# Nanobody mutations at the surface of a bacterial E2/UBC family protein E

The nanobody covered a surface of bacterial E2/UBC family protein E formed by helices near either end of the chain and by neighbouring loops. The site combined aromatic and aliphatic side chains with amide and acidic groups.

Target sequence: MEIIDKQFAALQQHFPLARRTPMSNGAVLVEIPEFDLPEGWSIAKGTVIFLLPPGYPSAQPDCFWLEPGPVRLVDGGAPTASNDANPVPGGEPRGTWFSWHLQSWNPNRDNMLTYVNVIAQRLNPAR

Starting nanobody sequence: QVQLQESGGGLVQPGGSLRLSCAASGRSFSNNAIGWFRQAPGKGREFVASISASGGSTDYTDSVKGRFTISRDNAKNTMYLQMNNLKPEDTATYYCARSFFRLPITDVEFYYHWGQGTQVTVSS

Folding the sequences together gives this model.
Amino acid sequence: MEIIDKQFAALQQHFPLARRTPMSNGAVLVEIPEFDLPEGWSIAKGTVIFLLPPGYPSAQPDCFWLEPGPVRLVDGGAPTASNDANPVPGGEPRGTWFSWHLQSWNPNRDNMLTYVNVIAQRLNPAR
Amino acid sequence: QVQLQESGGGLVQPGGSLRLSCAASGRSFSNNAIGWFRQAPGKGREFVASISASGGSTDYTDSVKGRFTISRDNAKNTMYLQMNNLKPEDTATYYCARSFFRLPITDVEFYYHWGQGTQVTVSS
């Protein structure tokens, strides 16, 4: 918990509206409202949502959601490796879910900013 | 389509000065840290300077500290790099770029929109 507190404080320096919610399974839900999207998406801004798994940072984050859904490409197509029905654990779908996986994760070096950058790289370009 | 456009490059003698500008068309970059990178022929892009979204925080690579000054004017959607006491090793194509983040970041991977570059040549 202390490391999550420090990393979340660093995240809030970049995204002042970010919030976190502890979940009953030991995960922590992180939300970043007002996240600017690159061109090519059906929305200009959204809320980025991801989970810190139980055991974070030893366990790495995986996948993310983007609200409001359904998030589409500007031509109306569905984004690659996404769907609108995948729920947050113990809850309901939070917009469009993206299947996006880290290639590497070093828990002694990588942090929440590292993972937000991974999400940002998925979103640019729109696909 | 958002574009960043650099200007102000050129040929200058050692010890001279140049001022680079980076103007954004379309979407404002007032919420983003913006940086300058440079690339010499046959080399990768290296970090030069970055400035926070507010302009209140800056970072510089060691070789330019005291010679280069980054600034921004968010009302004009423009960033500047003042380069003084230029040396032959400063010769490179200079790129501006913006990140998703509000504070200075040195790693090139954290920048997603790039300008087309402006050439700076320091030669006697």

All structures and outcomes described here were predicted computationally, and none was tested experimentally. Residues are numbered sequentially along each chain, not by an antibody scheme.

Most starting contacts came from the binder's third complementarity-determining region (CDR3), which reached from target His14 and Phe35 to Asn117 and Asn124. Binder Val2 in the framework and Arg27 in CDR1 met the target loop around Leu37 and Glu39. Each variant was compared with the template, meaning the best design up to that point.

## E109S

The CDR3 mutation E109S was predicted to strengthen binding greatly. Glutamate and serine both hydrogen-bonded through their backbone to target Asn117 and Gln121, while new packing appeared between binder Arg27 and target Glu39 and between binder Phe100 and target Pro38. A small, uncharged side chain may have let the loop settle more comfortably against the helix. This variant became the template.

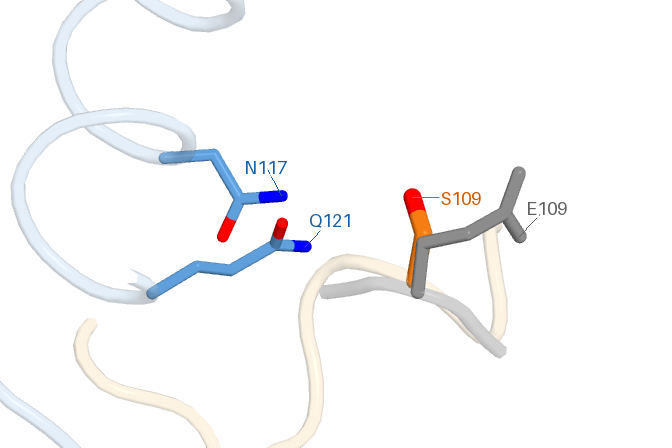
E109S beside target Asn117 and Gln121, with the old side chain in gray, the new one in orange and target residues in blue. Here and below, any dashes link polar atoms that lie close in one sampled model; a bond that most other predictions lack is treated as absent in the text.

## F101I

The F101I variant had far lower predicted affinity than the template. Phe101 in CDR3 had rested against target His14, Phe15, Leu113, Val116 and Asn117, whereas the variant could not be placed reliably. Branched isoleucine may have been a poor substitute for a flat ring between the helices in this pose.

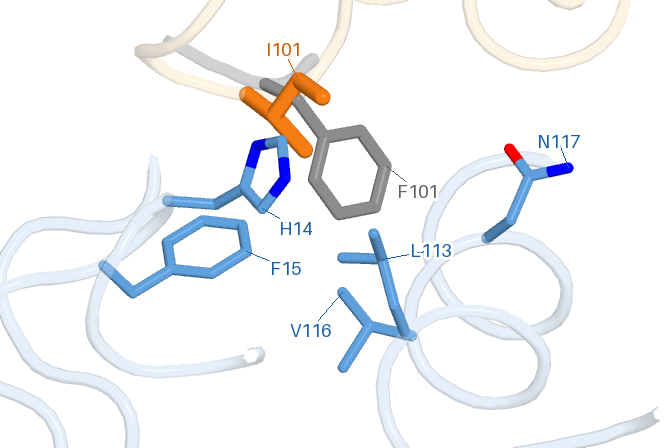
F101I with target His14, Phe15, Leu113, Val116 and Asn117.

## R27V and F110R

Modelled binding after R27V and F110R was far worse than that of the template. Binder Arg27 had hydrogen-bonded to the target Leu37 backbone and touched Glu39, while Phe110 in CDR3 had covered target Leu113, Thr114 and Asn117. No dependable pose emerged. Either losing a hydrogen-bond donor or placing a charge on a partly nonpolar patch could have been responsible.

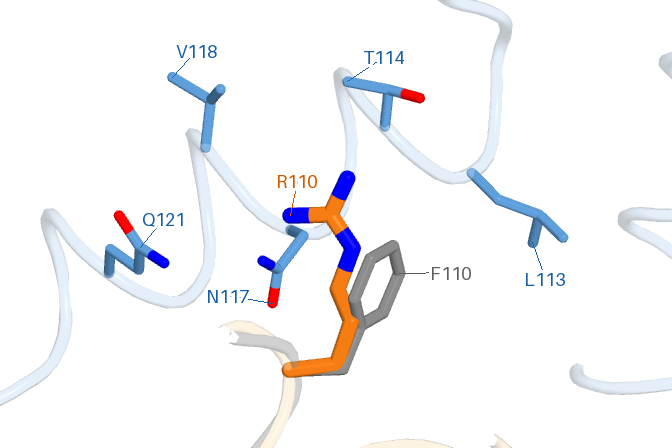
F110R, overlaid on the earlier pose, with target Leu113, Thr114, Asn117, Val118 and Gln121.

## F100V

With F100V present, the binder's hold on the target was predicted to loosen. Valine at this CDR3 position still met target Phe35 and Ala120 but no longer reached Pro38. Binder Val2 also lost its backbone hydrogen bond to target Glu39, and binder Phe101 left target Asn117. In this template, the shorter side chain apparently gave up contact without compensation.

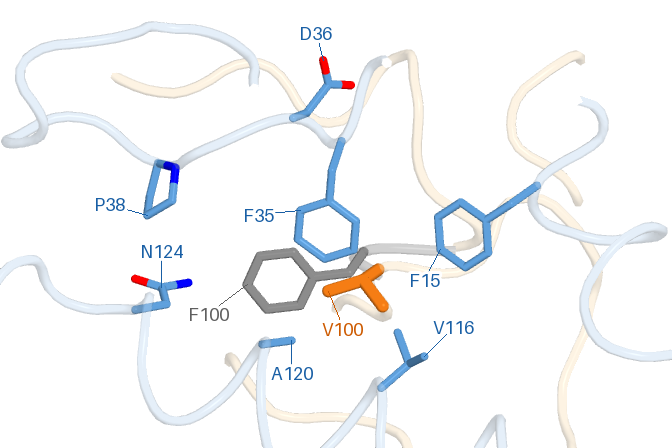
F100V among target residues including Phe35, Pro38 and Ala120.

## S109N

S109N was expected to weaken binding. Asparagine kept the same backbone hydrogen bonds to target Asn117 and Gln121, so the contacts did not explain the decline. Taken with the glutamate result, it suggested that small size mattered here beyond the removal of charge.

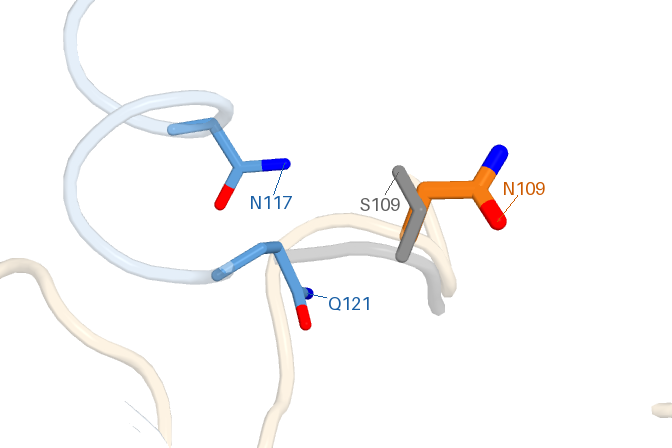
S109N beside target Asn117 and Gln121.

## Y112I

The Y112I variant had lower computed affinity than the template. Tyr112, late in CDR3, had lain against target Asn124 and bonded to it through its backbone, but isoleucine only grazed target Asn117, Gln121 and Asn124. Binder Val2 and Phe100 also parted from target Glu39 and Pro38, respectively, suggesting that this edge of the interface had lifted.

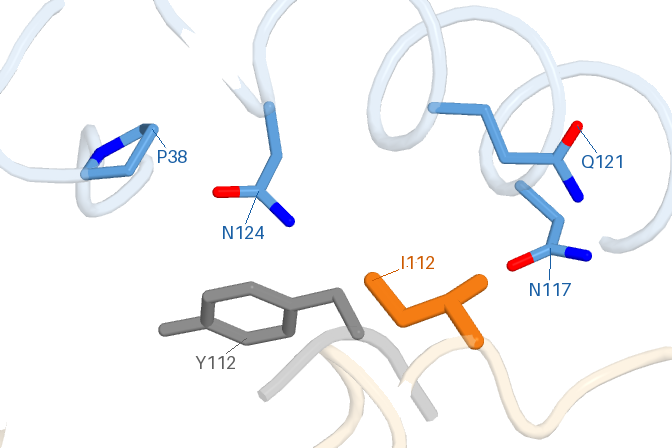
Y112I with target Pro38, Asn117, Gln121 and Asn124.

## F100Y and F110W

Predicted binding after F100Y and F110W was far worse than that of the template. Binder Tyr100 exchanged target Pro38 for Phe15 and Asp36, and binder Trp110 exchanged target Thr114 for Val116. Hydrogen bonds appeared from binder Asn32 and Tyr112 to target Asp36 and from binder Ser109 to target Asn117, but binder Phe101 lost target Val116 and Asn117. The enlarged side chains may have crowded that phenylalanine, although their effects were not separated.

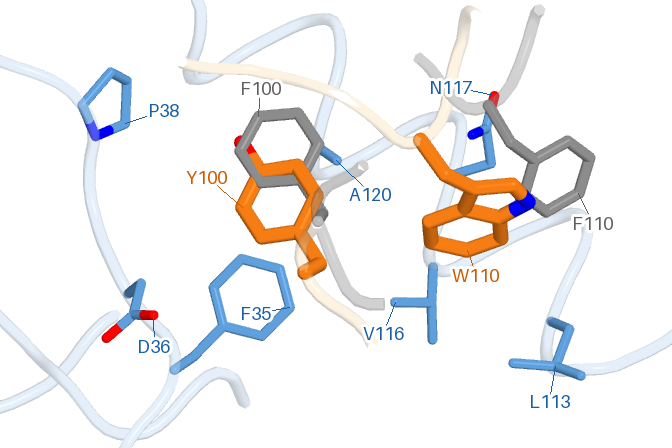
F100Y and F110W with target Phe35, Asp36, Pro38, Leu113, Val116, Asn117 and Ala120.

## L103F

With L103F in place, the binder's modelled hold loosened sharply. Leu103 in CDR3 had nestled against target Gln13 and His14, and the variant found no convincing orientation. The larger, rigid ring was perhaps too bulky for that part of the helix.

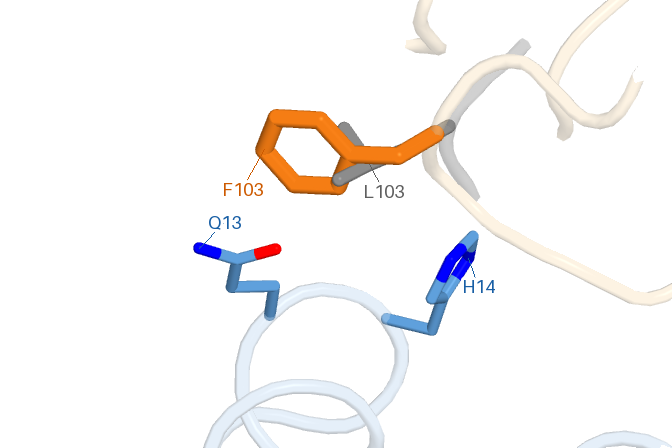
L103F beside target Gln13 and His14.

## F101Q

F101Q was predicted to weaken binding greatly. The phenylalanine had bridged target His14 and Phe15 to the helix bearing Leu113 and Val116, and with glutamine the complex was too uncertain to interpret. Neither this flexible amide nor isoleucine seemed able to replace the ring while the rest of the loop stayed unchanged.

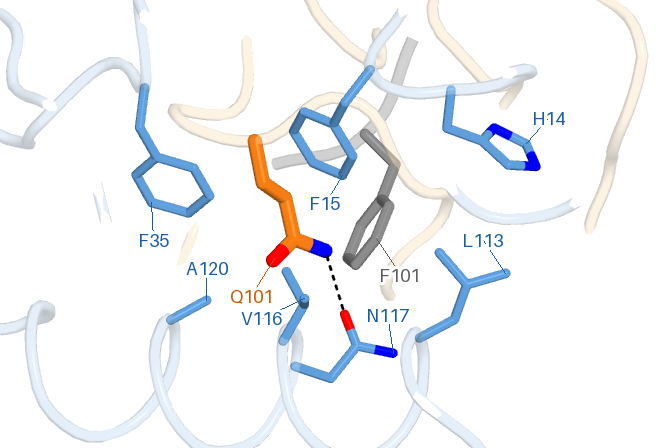
F101Q among target residues including His14, Phe15, Leu113 and Val116.

## F100V and F101S

The variant carrying F100V and F101S had higher predicted affinity than the template. The binder shifted on the target. Its Val100 lay against target Phe15, Phe35 and Asp36, and its Ser101 replaced the ring's broad packing with a hydrogen bond and local contact to target His14. Target Asp36 gained a salt bridge with binder Arg98 and a hydrogen bond with binder Asn32, and the backbones of binder Arg102 and target His14 bonded to each other. Binder Val2 released target Glu39, and binder Arg27 lost its bond to target Leu37.

F100V alone had been unfavorable, as had the other replacements of Phe101, so the gain probably depended on the smaller pair permitting a different fit. F101S was not examined alone. Both mutations joined E109S in the template.

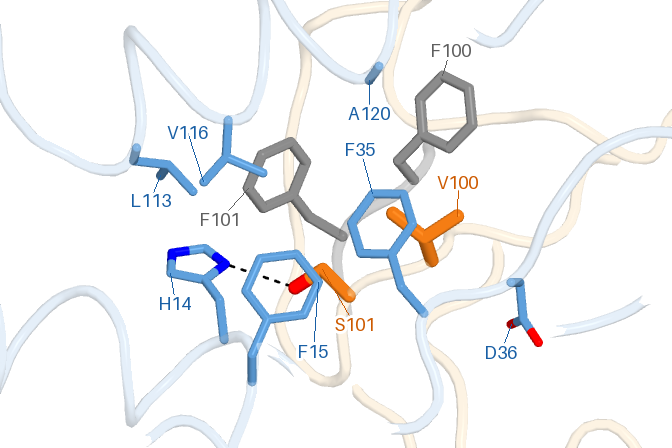
F100V and F101S with target His14, Phe15, Phe35, Asp36, Leu113, Val116 and Ala120.

## N32H and F110L

Computed binding after N32H and F110L was far worse than that of the new template. Asn32 in CDR1 had hydrogen-bonded to target Asp36, which histidine scarcely reached. Binder Phe110 had spanned target Leu113, Val116, Asn117 and Ala120, of which leucine retained only Leu113. The pose moved again, bringing binder Asn31 to target Asp36 but breaking the binder's Arg98 salt bridge and Arg102 backbone bond. Either mutation could have driven the movement.

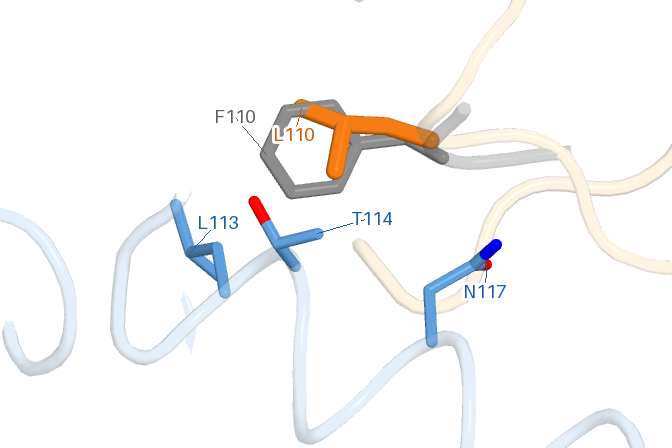
F110L with target Leu113, Thr114 and Asn117, with the old binder overlaid on the new pose.

## Y112K

With Y112K present, the binder's hold was expected to loosen greatly. In the template's shifted pose, Tyr112 had contacted target Phe35, Asp36, Leu37, Pro38, Ala120 and Asn124 and hydrogen-bonded to the Ala120 backbone. Lysine yielded no trustworthy complex, possibly because its charge suited this largely nonpolar patch poorly despite the nearby aspartate.

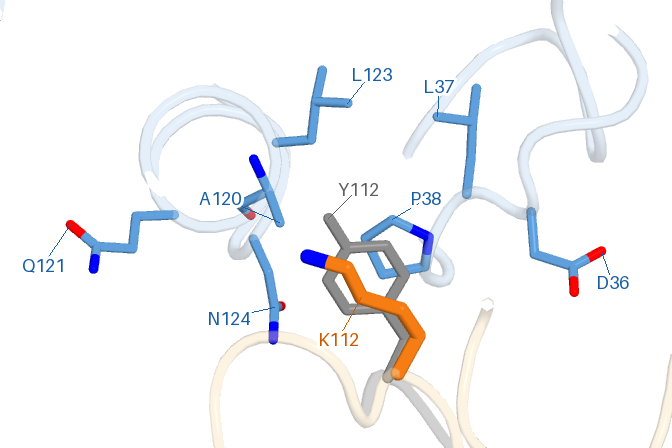
Y112K, overlaid on the earlier pose, among target residues including Asp36, Leu37, Pro38 and Ala120.

## R98H and S109L

R98H and S109L together were predicted to weaken binding severely. At the base of CDR3, His98 only brushed target Asp36, where arginine had formed a salt bridge. Binder Leu109 settled against target Gln121, which serine had touched lightly. Loss of the charge pair was a plausible cause, though added bulk at position 109 may also have contributed.

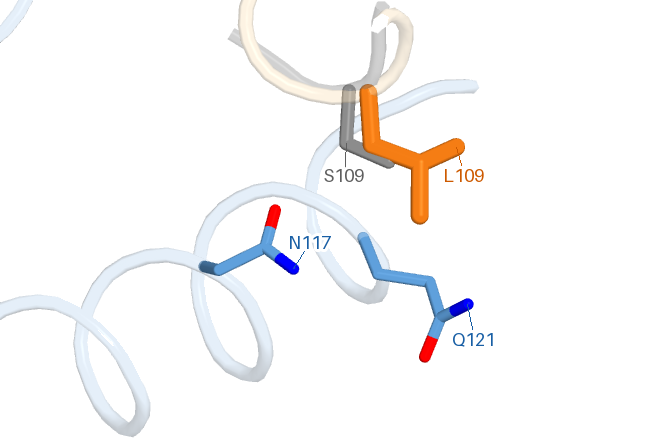
S109L beside target Asn117 and Gln121.

## F110Y and Y112H

The variant with F110Y and Y112H had far lower modelled affinity than the template. The original rings had covered the target helix around Val116 and the target loop around Pro38, and the variant's placement was unreliable. Both mutations increased polarity, which may have made these side chains costlier to bury.

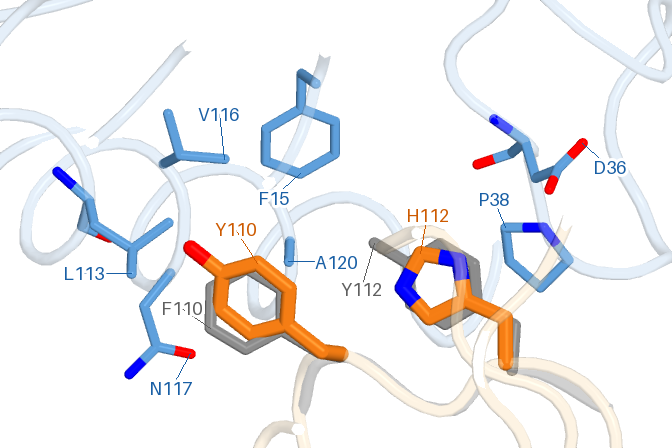
F110Y and Y112H, overlaid on the earlier pose, among target residues including Asp36, Pro38, Val116 and Ala120.

## R102K and Y112W

Predicted binding after R102K and Y112W was far worse than that of the template. Lys102 in CDR3 preserved the backbone bond to target His14 and the contact with Pro16. Binder Trp112 kept the tyrosine's packing partners and added target Leu123, but lacked the hydrogen bond to target Ala120. Binder Asn32 also lost its bond to target Asp36. These modest changes did not clearly account for so large a decline.

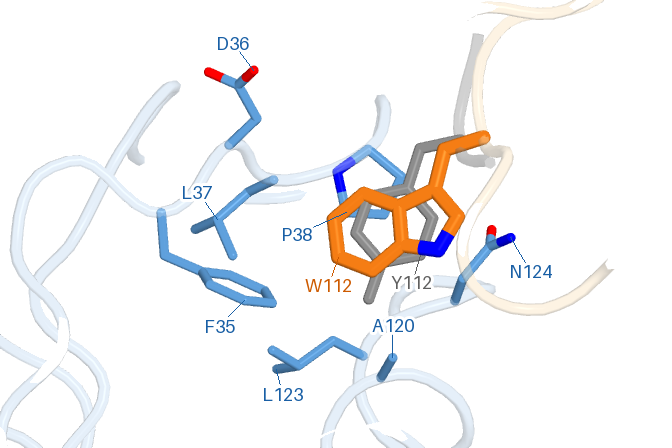
Y112W with target Phe35, Asp36, Leu37, Pro38, Ala120, Leu123 and Asn124.

## Y112I on the template carrying F100V and F101S

With Y112I added to this template, the binder's hold was predicted to tighten. Isoleucine covered less than tyrosine had, meeting only target Asp36, Leu37 and Pro38. Binder Asp107 gained packing against target Asn117, as did binder Ser109 against target Ala120 and Gln121. Meanwhile, binder Asn32 lost its bond to target Asp36, and binder Phe110 left target Leu113.

A compact nonpolar side chain may have let CDR3 lie closer to the helix. The same mutation had been unfavorable in the earlier pose, where isoleucine made little contact. Here it was retained.

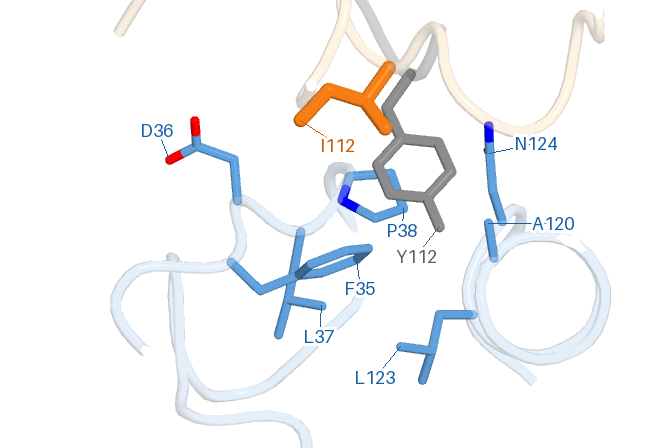
Y112I with target Phe35, Asp36, Leu37, Pro38, Ala120, Leu123 and Asn124.

## E109S, F100V, F101S and Y112I combined

The best design overall carried these four mutations. Its interface was modelled with confidence, and its predicted binding was far better than that of the starting nanobody.

Final nanobody sequence: QVQLQESGGGLVQPGGSLRLSCAASGRSFSNNAIGWFRQAPGKGREFVASISASGGSTDYTDSVKGRFTISRDNAKNTMYLQMNNLKPEDTATYYCARSVSRLPITDVSFYIHWGQGTQVTVSS

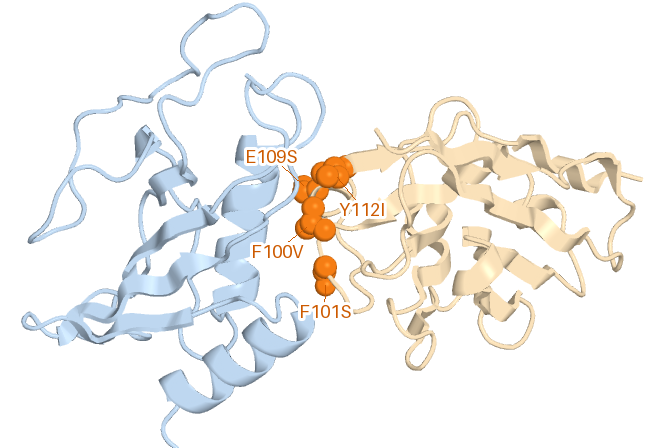
The whole final complex, with the target in pale blue, the binder in pale orange and side chains that differ from the start as orange spheres.

The predictions favored an interface carried by CDR3. Its nonpolar contacts came from binder Val100 on target Phe15 and Phe35, binder Leu103 on target Gln13 and His14, binder Ile105 on target Leu113, binder Phe110 on target Val116 and Ala120, and binder Ile112 on target Leu37 and Pro38. Around these, they favored a positive Arg98 facing target Asp36, a small polar Ser101 at target His14 and a small Ser109 against the helix. Binder Asp107 hydrogen-bonded to target Asn117, and the binder's backbone at positions 102, 109 and 111 engaged target His14 or Asn124.

The predictions disfavored extra bulk at binder positions 103 and 109, lysine at 112, and isoleucine or glutamine alone at 101. Every variant replacing binder Arg98 or Phe110 also fared poorly, although each carried a second mutation. Larger aromatic side chains brought no predicted benefit, and the compact residues at positions 100 and 112 were favored only alongside Ser101, in the shifted pose.